# Reshaping a nanobody against an anti-sigma factor antagonist

The surface this nanobody covered was mostly helical, with hydrophobic side chains lying among small polar and positively charged ones. It belonged to an anti-sigma factor antagonist from Pseudomonadota, whose sequence here may represent a single domain.

Target: MNIDVDRRDEAIVATVQAPRLDAAQASAFRTALLDVVKDGPTARLVLDLQAVKMIDSSGLGVLVSVLKSMGGRGSIAIAGASAAVQGVFKLTRLDRVFPLHDSVAAALAA

Starting nanobody: QVQLQESGGGLVQAGGSLRLSCAASGSVTNIKISGWYRQAPGKQREFVAISVGDDTLEAGSVKGRFTISRDNAKNTVYLQMNSLEPEDTAVYYCNVVYGMRQYWGQGTQVTVSA

Predicted complex (target, then binder):
């Protein structure tokens, strides 16, 4: 899975370049995100989903497991998600776990 | 239509354990997304635990003490609560997401005495 990583002092910005985060992509997505966060276990991850058109329970489960692996001091914020993708987070109440922001800039300013 | 019934709440001494159950009935099979929330008097409802498929997460305040699980043969979601503290006193609510809708139980009271 192609994830573009920009490591900054205050956060890791990861841009997911896949259109779908579903069961077919879940294993690759999990492996890629765990690799992104392994060097900064207490890091703040900003996940840019602007290229993602669809996410289902399998993709959401990956986010849950990666956040769990970061321990109590790591965090994941969501940036740039479409209205459809934001709706999935809100329906599942995972917007209470993963804060949603309109842009990477907004997520970093929070 | 899905209906949720919580049970297992009650009064317990600090350091004790409780297991909450949330039985789902109606047109529901294979619950994938479920969670537990709680509301203390005068506070907003707060996240306690969530299950998404086989992946689970507990809030930092209860990490290591509470465990969410489910039994899909019984359409039942559980919250095992160990090492209870007075700060855990609240009404506990089950949430299930099914068929593009959220469902909530009526809540069960948990009271932890010093």
């Amino acid at each position: 899975m192609n994830i573009d990583v920009d490591r900054r002092d205050e956060a890791i910005v990861a841009t997911v370049q896949a259109p779908r985060l579903d069961a077919a992509q879940a294993s690759a997505f999990r492996t890629a995100l765990l690799d992104v966060v392994k060097d900064g276990p207490t890091a703040r991850l900003v996940l840019d989903l602007q290229a993602v058109k669809m996410i289902d329970s399998s993709g959401l489960g990956v986010l849950v497991s990666v956040l769990k692996s970061m321990g109590g001091r790591g965090s994941i914020a969501i940036a740039g998600a479409s209205a459809a993708v934001q709706g999935v987070f809100k329906l599942t109440r995972l917007d209470r776990v993963f804060p949603l922001h309109d842009s990477v800039a907004a997520a970093l300013a929070a | 239509q899905v209906q949720l019934q919580e049970s297992g709440g009650g009064l317990v001494q600090a350091g004790g354990s409780l297991r909450l159950s949330c039985a789902a009935s109606g047109s529901v099979t294979n619950i994938k997304i479920s969670g537990w929330y709680r509301q203390a008097p005068g506070k907003q409802r707060e996240f306690v635990a969530i299950s998404v498929g086989d992946d689970t997460l507990e809030a930092g305040s209860v990490k290591g003490r509470f465990t969410i699980s489910r039994d899909n043969a019984k359409n039942t979601v559980y919250l095992q609560m160990n090492s209870l503290e007075p700060e855990d006193t609240a009404v506990y609510y089950c949430n299930v997401v099914y068929g593009m809708r959220q469902y909530w139980g009526q809540g069960t009271q948990v009271t932890v005495s010093a």

All structures and effects on binding described here came from computer prediction, not from experiments. Numbering runs sequentially along each chain instead of following an antibody scheme. Every replacement was made in the binder, on the baseline, meaning the best design up to that point.

## Trial 1: methionine 100 to leucine, arginine 101 to glutamate, glutamine 102 to serine

With these three CDR3 replacements, predicted affinity fell. Met100 had packed against target Leu91, while Gln102 had hydrogen-bonded to that residue's backbone and rested on target Arg93. The new side chains only grazed Leu91, suggesting that leucine and serine lacked the reach.

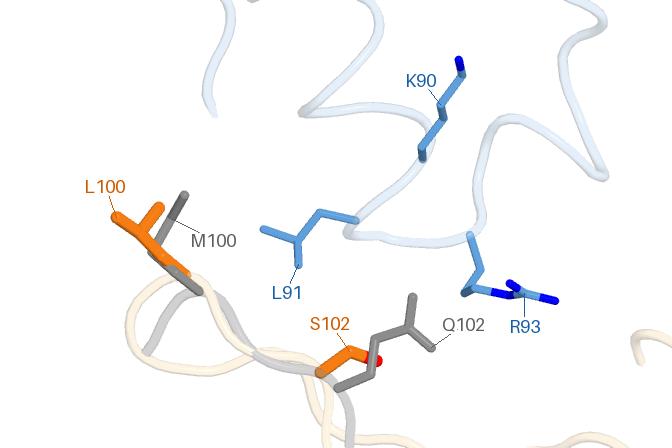
Glutamine 102 to serine and methionine 100 to leucine near target Lys90, Leu91 and Arg93, with old side chains gray, new ones orange and target residues blue. In every panel, a dashed line is a polar contact in that particular model; the discussion ignores those that don't recur across predictions.

## Trial 2: aspartate 55 to serine

Serine at this CDR2 position raised predicted affinity and entered the baseline. Aspartate had lain against target Gly61, Val64 and Ser65. Serine kept the first two contacts and hydrogen-bonded to the Gly61 backbone. Glycine leaves a helix backbone accessible, which probably suited a small hydroxyl group.

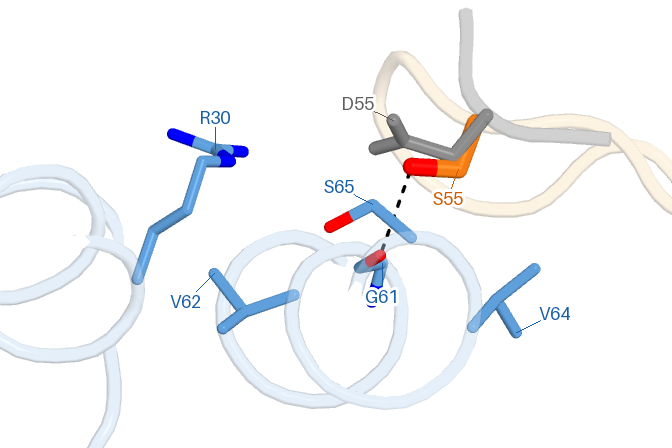
Aspartate 55 to serine beside target Gly61, Val64 and Ser65.

## Trial 3: leucine 57 to valine

Predicted affinity was far lower with valine at CDR2 position 57, so leucine stayed. The shorter side chain traded target Lys68 for Val64 while still touching target Val97, and binder Val52 lost its own contact with Val64. Leucine's extra length may have helped seat the loop.

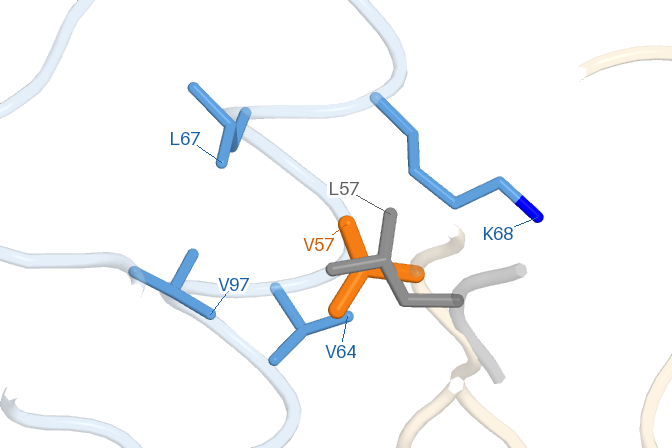
Leucine 57 to valine among target Val64, Lys68 and Val97.

## Trial 4: glycine 53 to leucine, glutamine 102 to arginine

Together, these replacements raised predicted affinity and were carried forward. In CDR2, Leu53 packed against target Ser57 and Ser58, where glycine had hardly made contact. In CDR3, Arg102 kept the hydrogen bond to the target's Leu91 backbone and added one to that of Lys90. It also lay against target Arg93, despite their like charges. Either replacement could have supplied the gain.

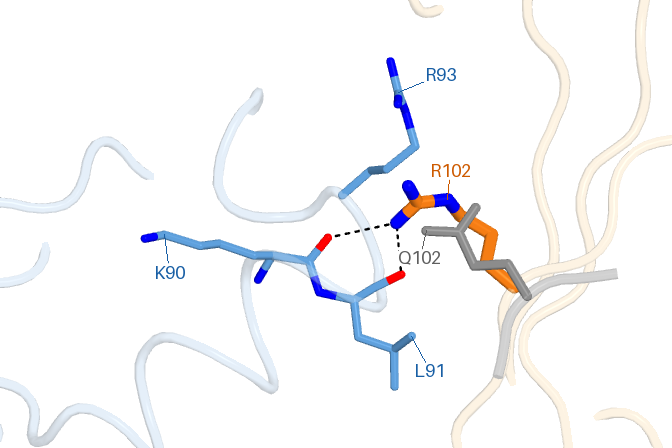
Glutamine 102 to arginine beside target Lys90, Leu91 and Arg93.

## Trial 5: valine 52 to leucine

Leucine at CDR2 position 52 sent predicted affinity sharply down and was dropped. Valine had nestled against target Ser57, Leu60, Gly61 and Val64. The variant could not be placed reliably on the target, so crowding was only a plausible explanation.

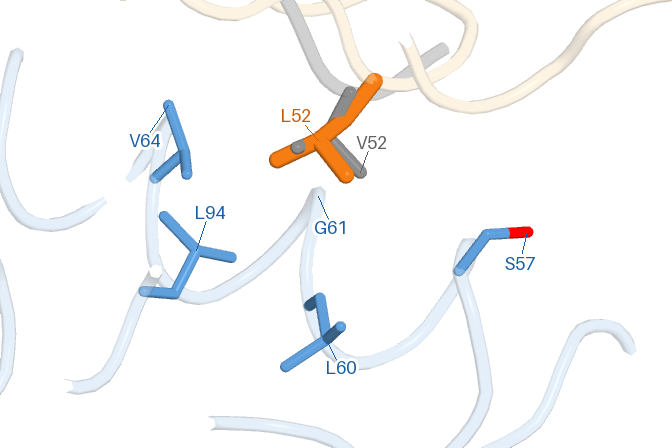
Valine 52 to leucine near target Ser57, Leu60, Gly61 and Val64.

## Trial 6: arginine 101 to glutamine

Glutamine here left predicted affinity essentially unchanged, and the baseline stood. Both side chains merely brushed target Leu91, so this CDR3 charge seemed to contribute little.

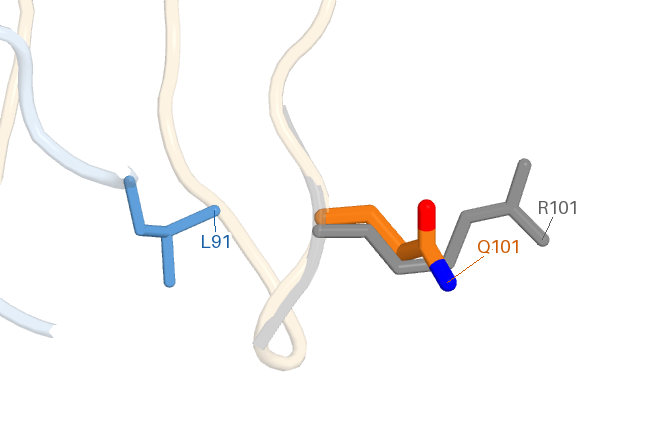
Arginine 101 to glutamine near target Leu91.

## Trial 7: serine 55 to tyrosine

Predicted affinity fell with tyrosine, and Ser55 was retained. The ring covered target Gly61, Val64 and Ser65, as serine had in this baseline, but the hydrogen bond to Gly61 disappeared. Added bulk apparently could not substitute for a well-placed hydroxyl.

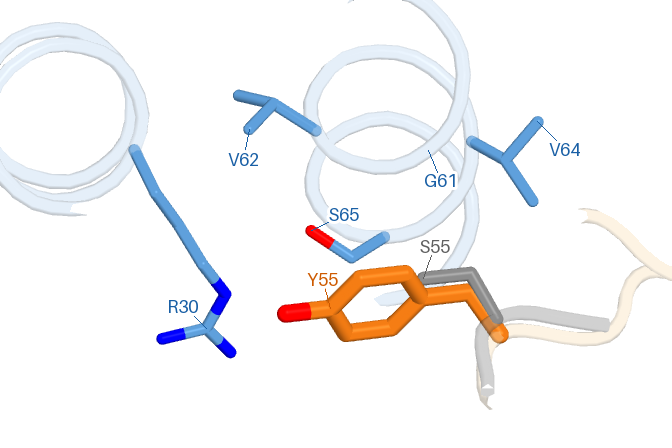
Serine 55 to tyrosine beside target Gly61, Val64 and Ser65.

## Trial 8: serine 34 to alanine, asparagine 95 to leucine, glycine 99 to arginine

This combination had higher predicted affinity and became the baseline. Of the three, only Leu95 in CDR3 gained a steady contact, with target Arg93, whose hydrocarbon stem can suit a nonpolar partner. In the binder's framework, Tyr37 gained a hydrogen bond to the Arg93 backbone, and Arg45 made a backbone hydrogen bond with target Arg96. Ala34 in CDR1 and Arg99 in CDR3 could still have helped indirectly.

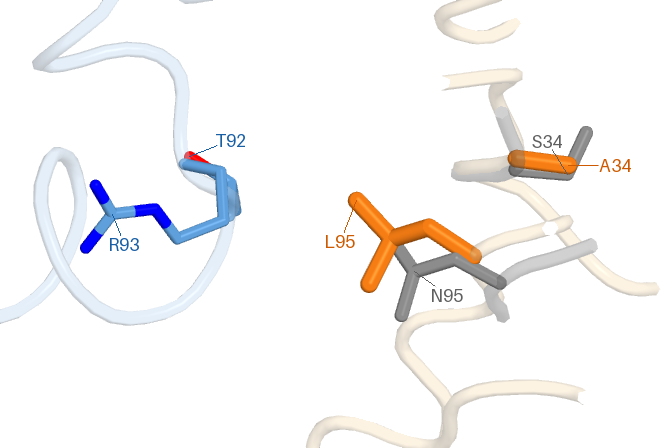
Asparagine 95 to leucine and serine 34 to alanine, with target Thr92 and Arg93.

## Trial 9: leucine 95 to methionine, arginine 102 to glycine

The pair lowered predicted affinity and was set aside. Met95 still packed against target Arg93, but Gly102 gave up arginine's packing and its hydrogen bonds to target Lys90 and Leu91. Those losses were the likelier cause, although neither replacement was tested alone.

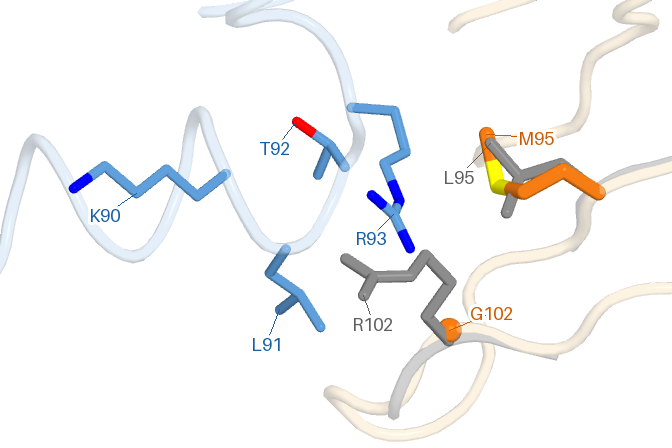
Arginine 102 to glycine and leucine 95 to methionine near target Lys90, Leu91 and Arg93.

## Trial 10: leucine 53 to glycine, serine 55 to aspartate

Restoring these two starting residues lowered predicted affinity, so the baseline held. Gly53 lost the packing against target Ser57 and Ser58. Asp55 formed a salt bridge with target Arg30 but lacked the hydrogen bond to Gly61, and the new charge pair apparently did not cover the losses.

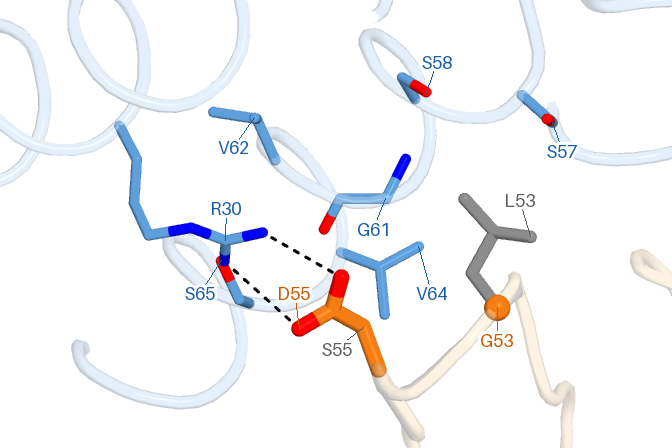
Serine 55 to aspartate and leucine 53 to glycine, with target Arg30, Ser57, Ser58 and Gly61.

## Trial 11: valine 52 to leucine, leucine 53 to aspartate

Predicted affinity fell steeply with both replacements, and neither was kept. Leu52 left target Ser57 and reached Val64 and Leu94, while Asp53 hydrogen-bonded to target Ser58. The framework hydrogen bonds from binder Tyr37 and Arg45 vanished, hinting that the wider fit had been disturbed.

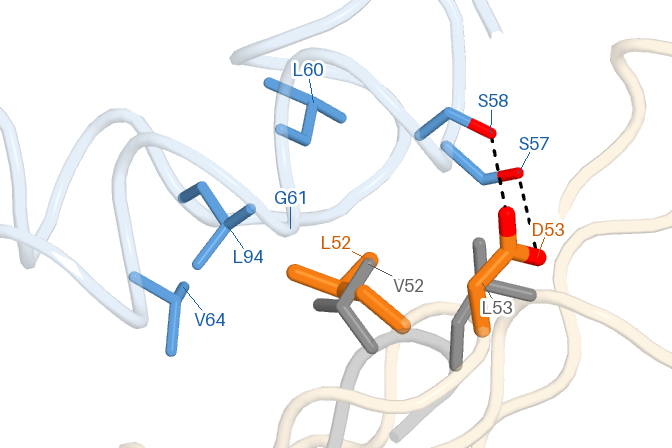
Valine 52 to leucine and leucine 53 to aspartate near target Ser57, Ser58, Val64 and Leu94.

## Trial 12: valine 52 to histidine

Histidine gave a much lower predicted affinity, leaving Val52 in place. No dependable binding arrangement emerged. A bulky polar ring may have been a poor match for the space valine filled beside target Leu60 and Gly61.

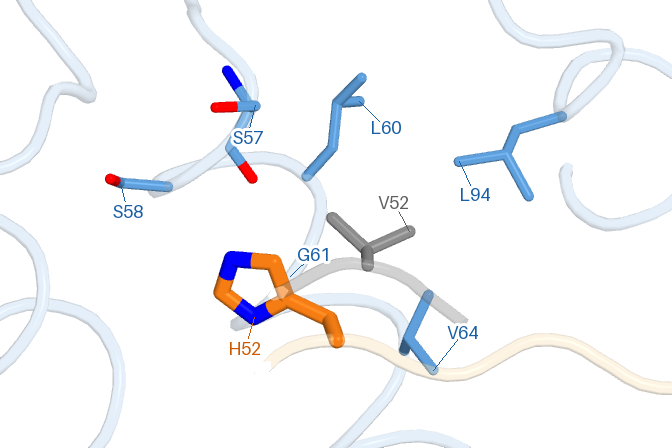
Valine 52 to histidine near target Ser57, Leu60 and Gly61.

## Trial 13: leucine 95 to proline, arginine 102 to leucine

With these CDR3 replacements, predicted affinity was lower and the baseline remained. Pro95 lost contact with target Arg93. Leu102 still touched it, but a hydrocarbon side chain could not donate hydrogen bonds to target Lys90 and Leu91. Either loss might have mattered.

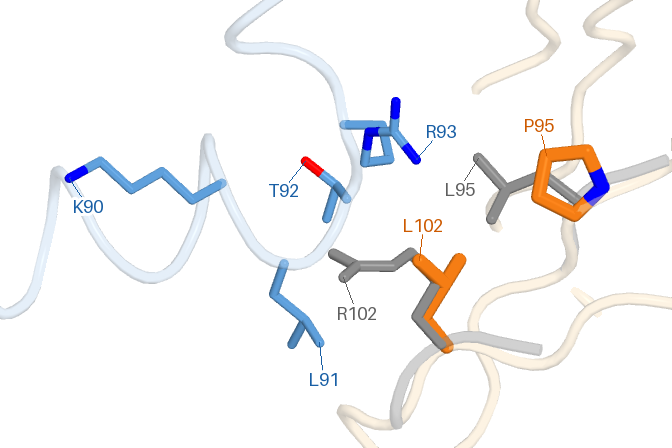
Arginine 102 to leucine and leucine 95 to proline near target Lys90, Leu91 and Arg93.

## Trial 14: leucine 57 to histidine, leucine 95 to isoleucine

Predicted affinity declined for this pair, which was discarded. Leu57 had been lying against target Leu67 and Lys68, whereas histidine touched only Leu67. Ile95 preserved the contact with target Arg93, so suspicion fell on position 57 without being confirmed.

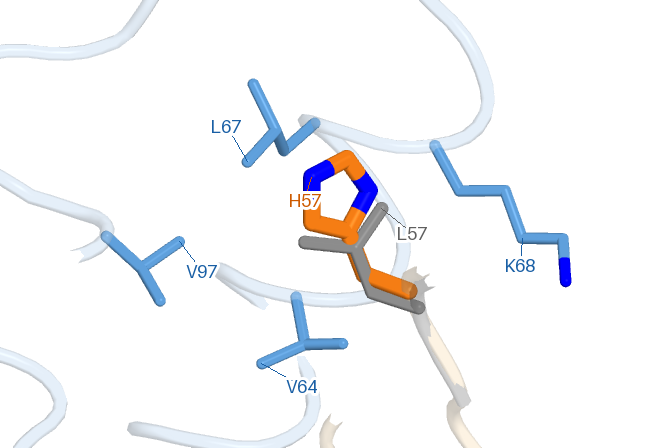
Leucine 57 to histidine beside target Leu67 and Lys68.

## Trial 15: isoleucine 50 to tryptophan, methionine 100 to isoleucine

These replacements brought a large fall in predicted affinity and were not adopted. In CDR2, Trp50 spread beyond target Leu94 onto Thr92 and Arg93, while binder Tyr37 and Arg45 lost their hydrogen bonds, perhaps displaced by its bulk. Ile100 also gave up most of methionine's contact with target Leu91.

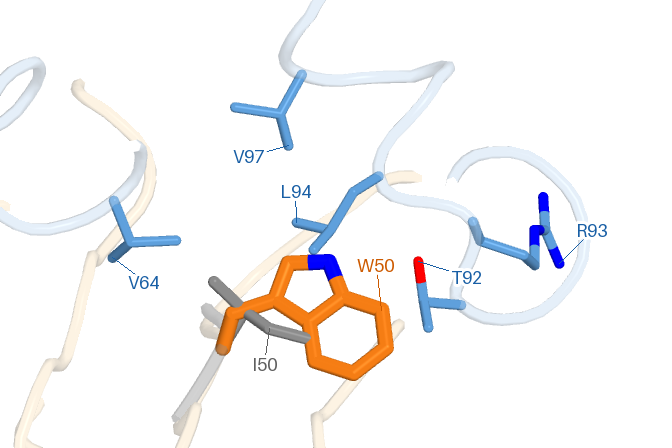
Isoleucine 50 to tryptophan beside target Thr92, Arg93 and Leu94.

## Trial 16: valine 52 to leucine

Tried alone on the newer baseline, leucine again made predicted affinity far lower and was dropped. It touched target Val64 in place of Ser57, while binder Lys32 and Leu53 lost contact with target Ser57 and Ser58, respectively. One extra carbon seemed enough to unsettle the surrounding packing.

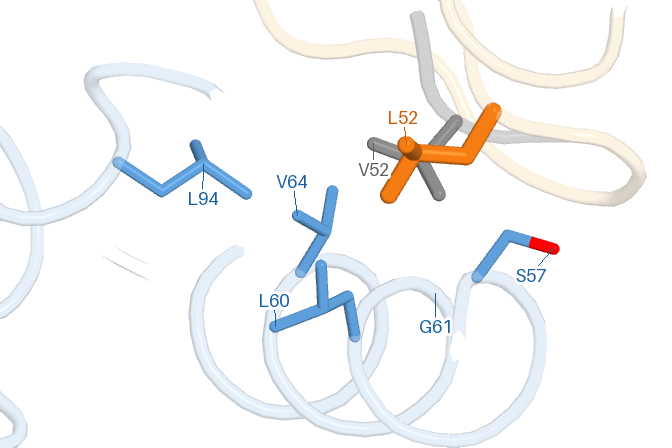
Valine 52 to leucine among target Ser57, Leu60, Gly61 and Val64.

## Trial 17: serine 55 to aspartate, leucine 57 to arginine, valine 97 to asparagine

Predicted affinity fell heavily with this trio, and the baseline was kept. The nanobody sat differently, with Asp55 forming a salt bridge to target Lys68 and Arg57 hydrogen-bonding to its backbone. Binder position 97, in CDR3, left target Leu91 and Thr92 to bond with the Gly72 and Gly74 backbones. The new polar contacts apparently could not make up for the lost packing.

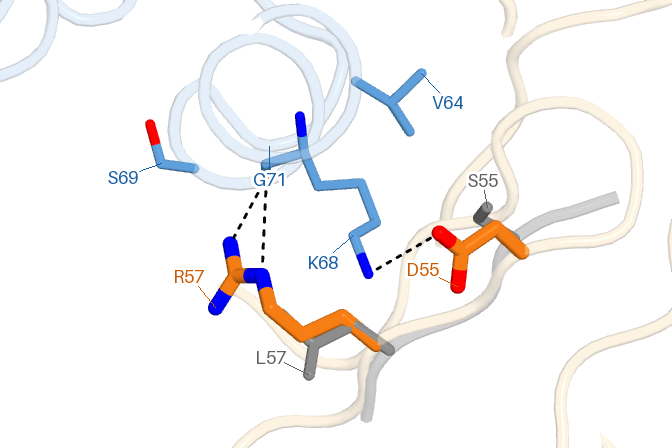
Serine 55 to aspartate and leucine 57 to arginine near target Val64 and Lys68, with the old binder laid onto the new pose.

## Trial 18: arginine 101 to asparagine

Asparagine made no appreciable difference to predicted affinity, so Arg101 stayed. Like arginine and glutamine, it only skimmed target Leu91, consistent with a peripheral position.

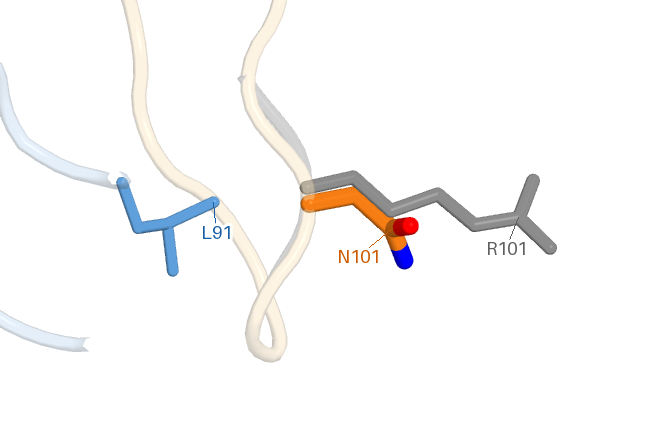
Arginine 101 to asparagine near target Leu91.

## The resulting nanobody

The best design came from trial 8 and carried Ala34, Leu53, Ser55, Leu95, Arg99 and Arg102. Its predicted affinity was far higher than the starting nanobody's, and its interface was modelled with confidence.

Final nanobody: QVQLQESGGGLVQAGGSLRLSCAASGSVTNIKIAGWYRQAPGKQREFVAISVLDSTLEAGSVKGRFTISRDNAKNTVYLQMNSLEPEDTAVYYCLVVYRMRRYWGQGTQVTVSA

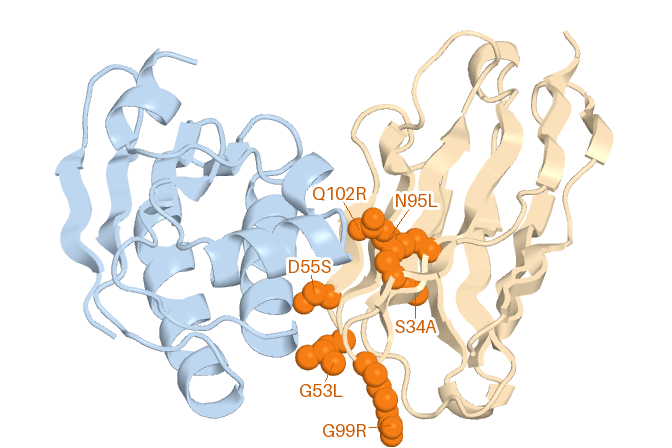
The final complex, with the target pale blue, the binder pale orange and side chains that differ from the start as orange spheres.

## What this target wants from a binder

Along the target helix from Ser57 to Lys68, the predictions favored closely sized CDR2 side chains: a compact valine at 52, a small hydrogen-bonding serine at 55 and a leucine long enough to reach Lys68 at 57. Leu53 added packing, though it was never tested alone.

Around target Lys90 to Val97, they favored designs with nonpolar Ile50, Leu95, Val97 and Met100, and a long hydrogen-bond donor, arginine, at 102. That evidence came from combined replacements, so individual contributions remained uncertain. Framework Tyr37, Arg45, Phe47 and Trp104 completed this side of the binder's interface, while position 101 tolerated neutral polar substitutes.

The predictions argued against enlarging position 52, shortening position 57 to valine, or giving up the hydrogen bond at 55. Designs with tryptophan at 50, or without hydrogen bonds from 102, also fared worse, and new salt bridges did not rescue variants that had lost their close fit.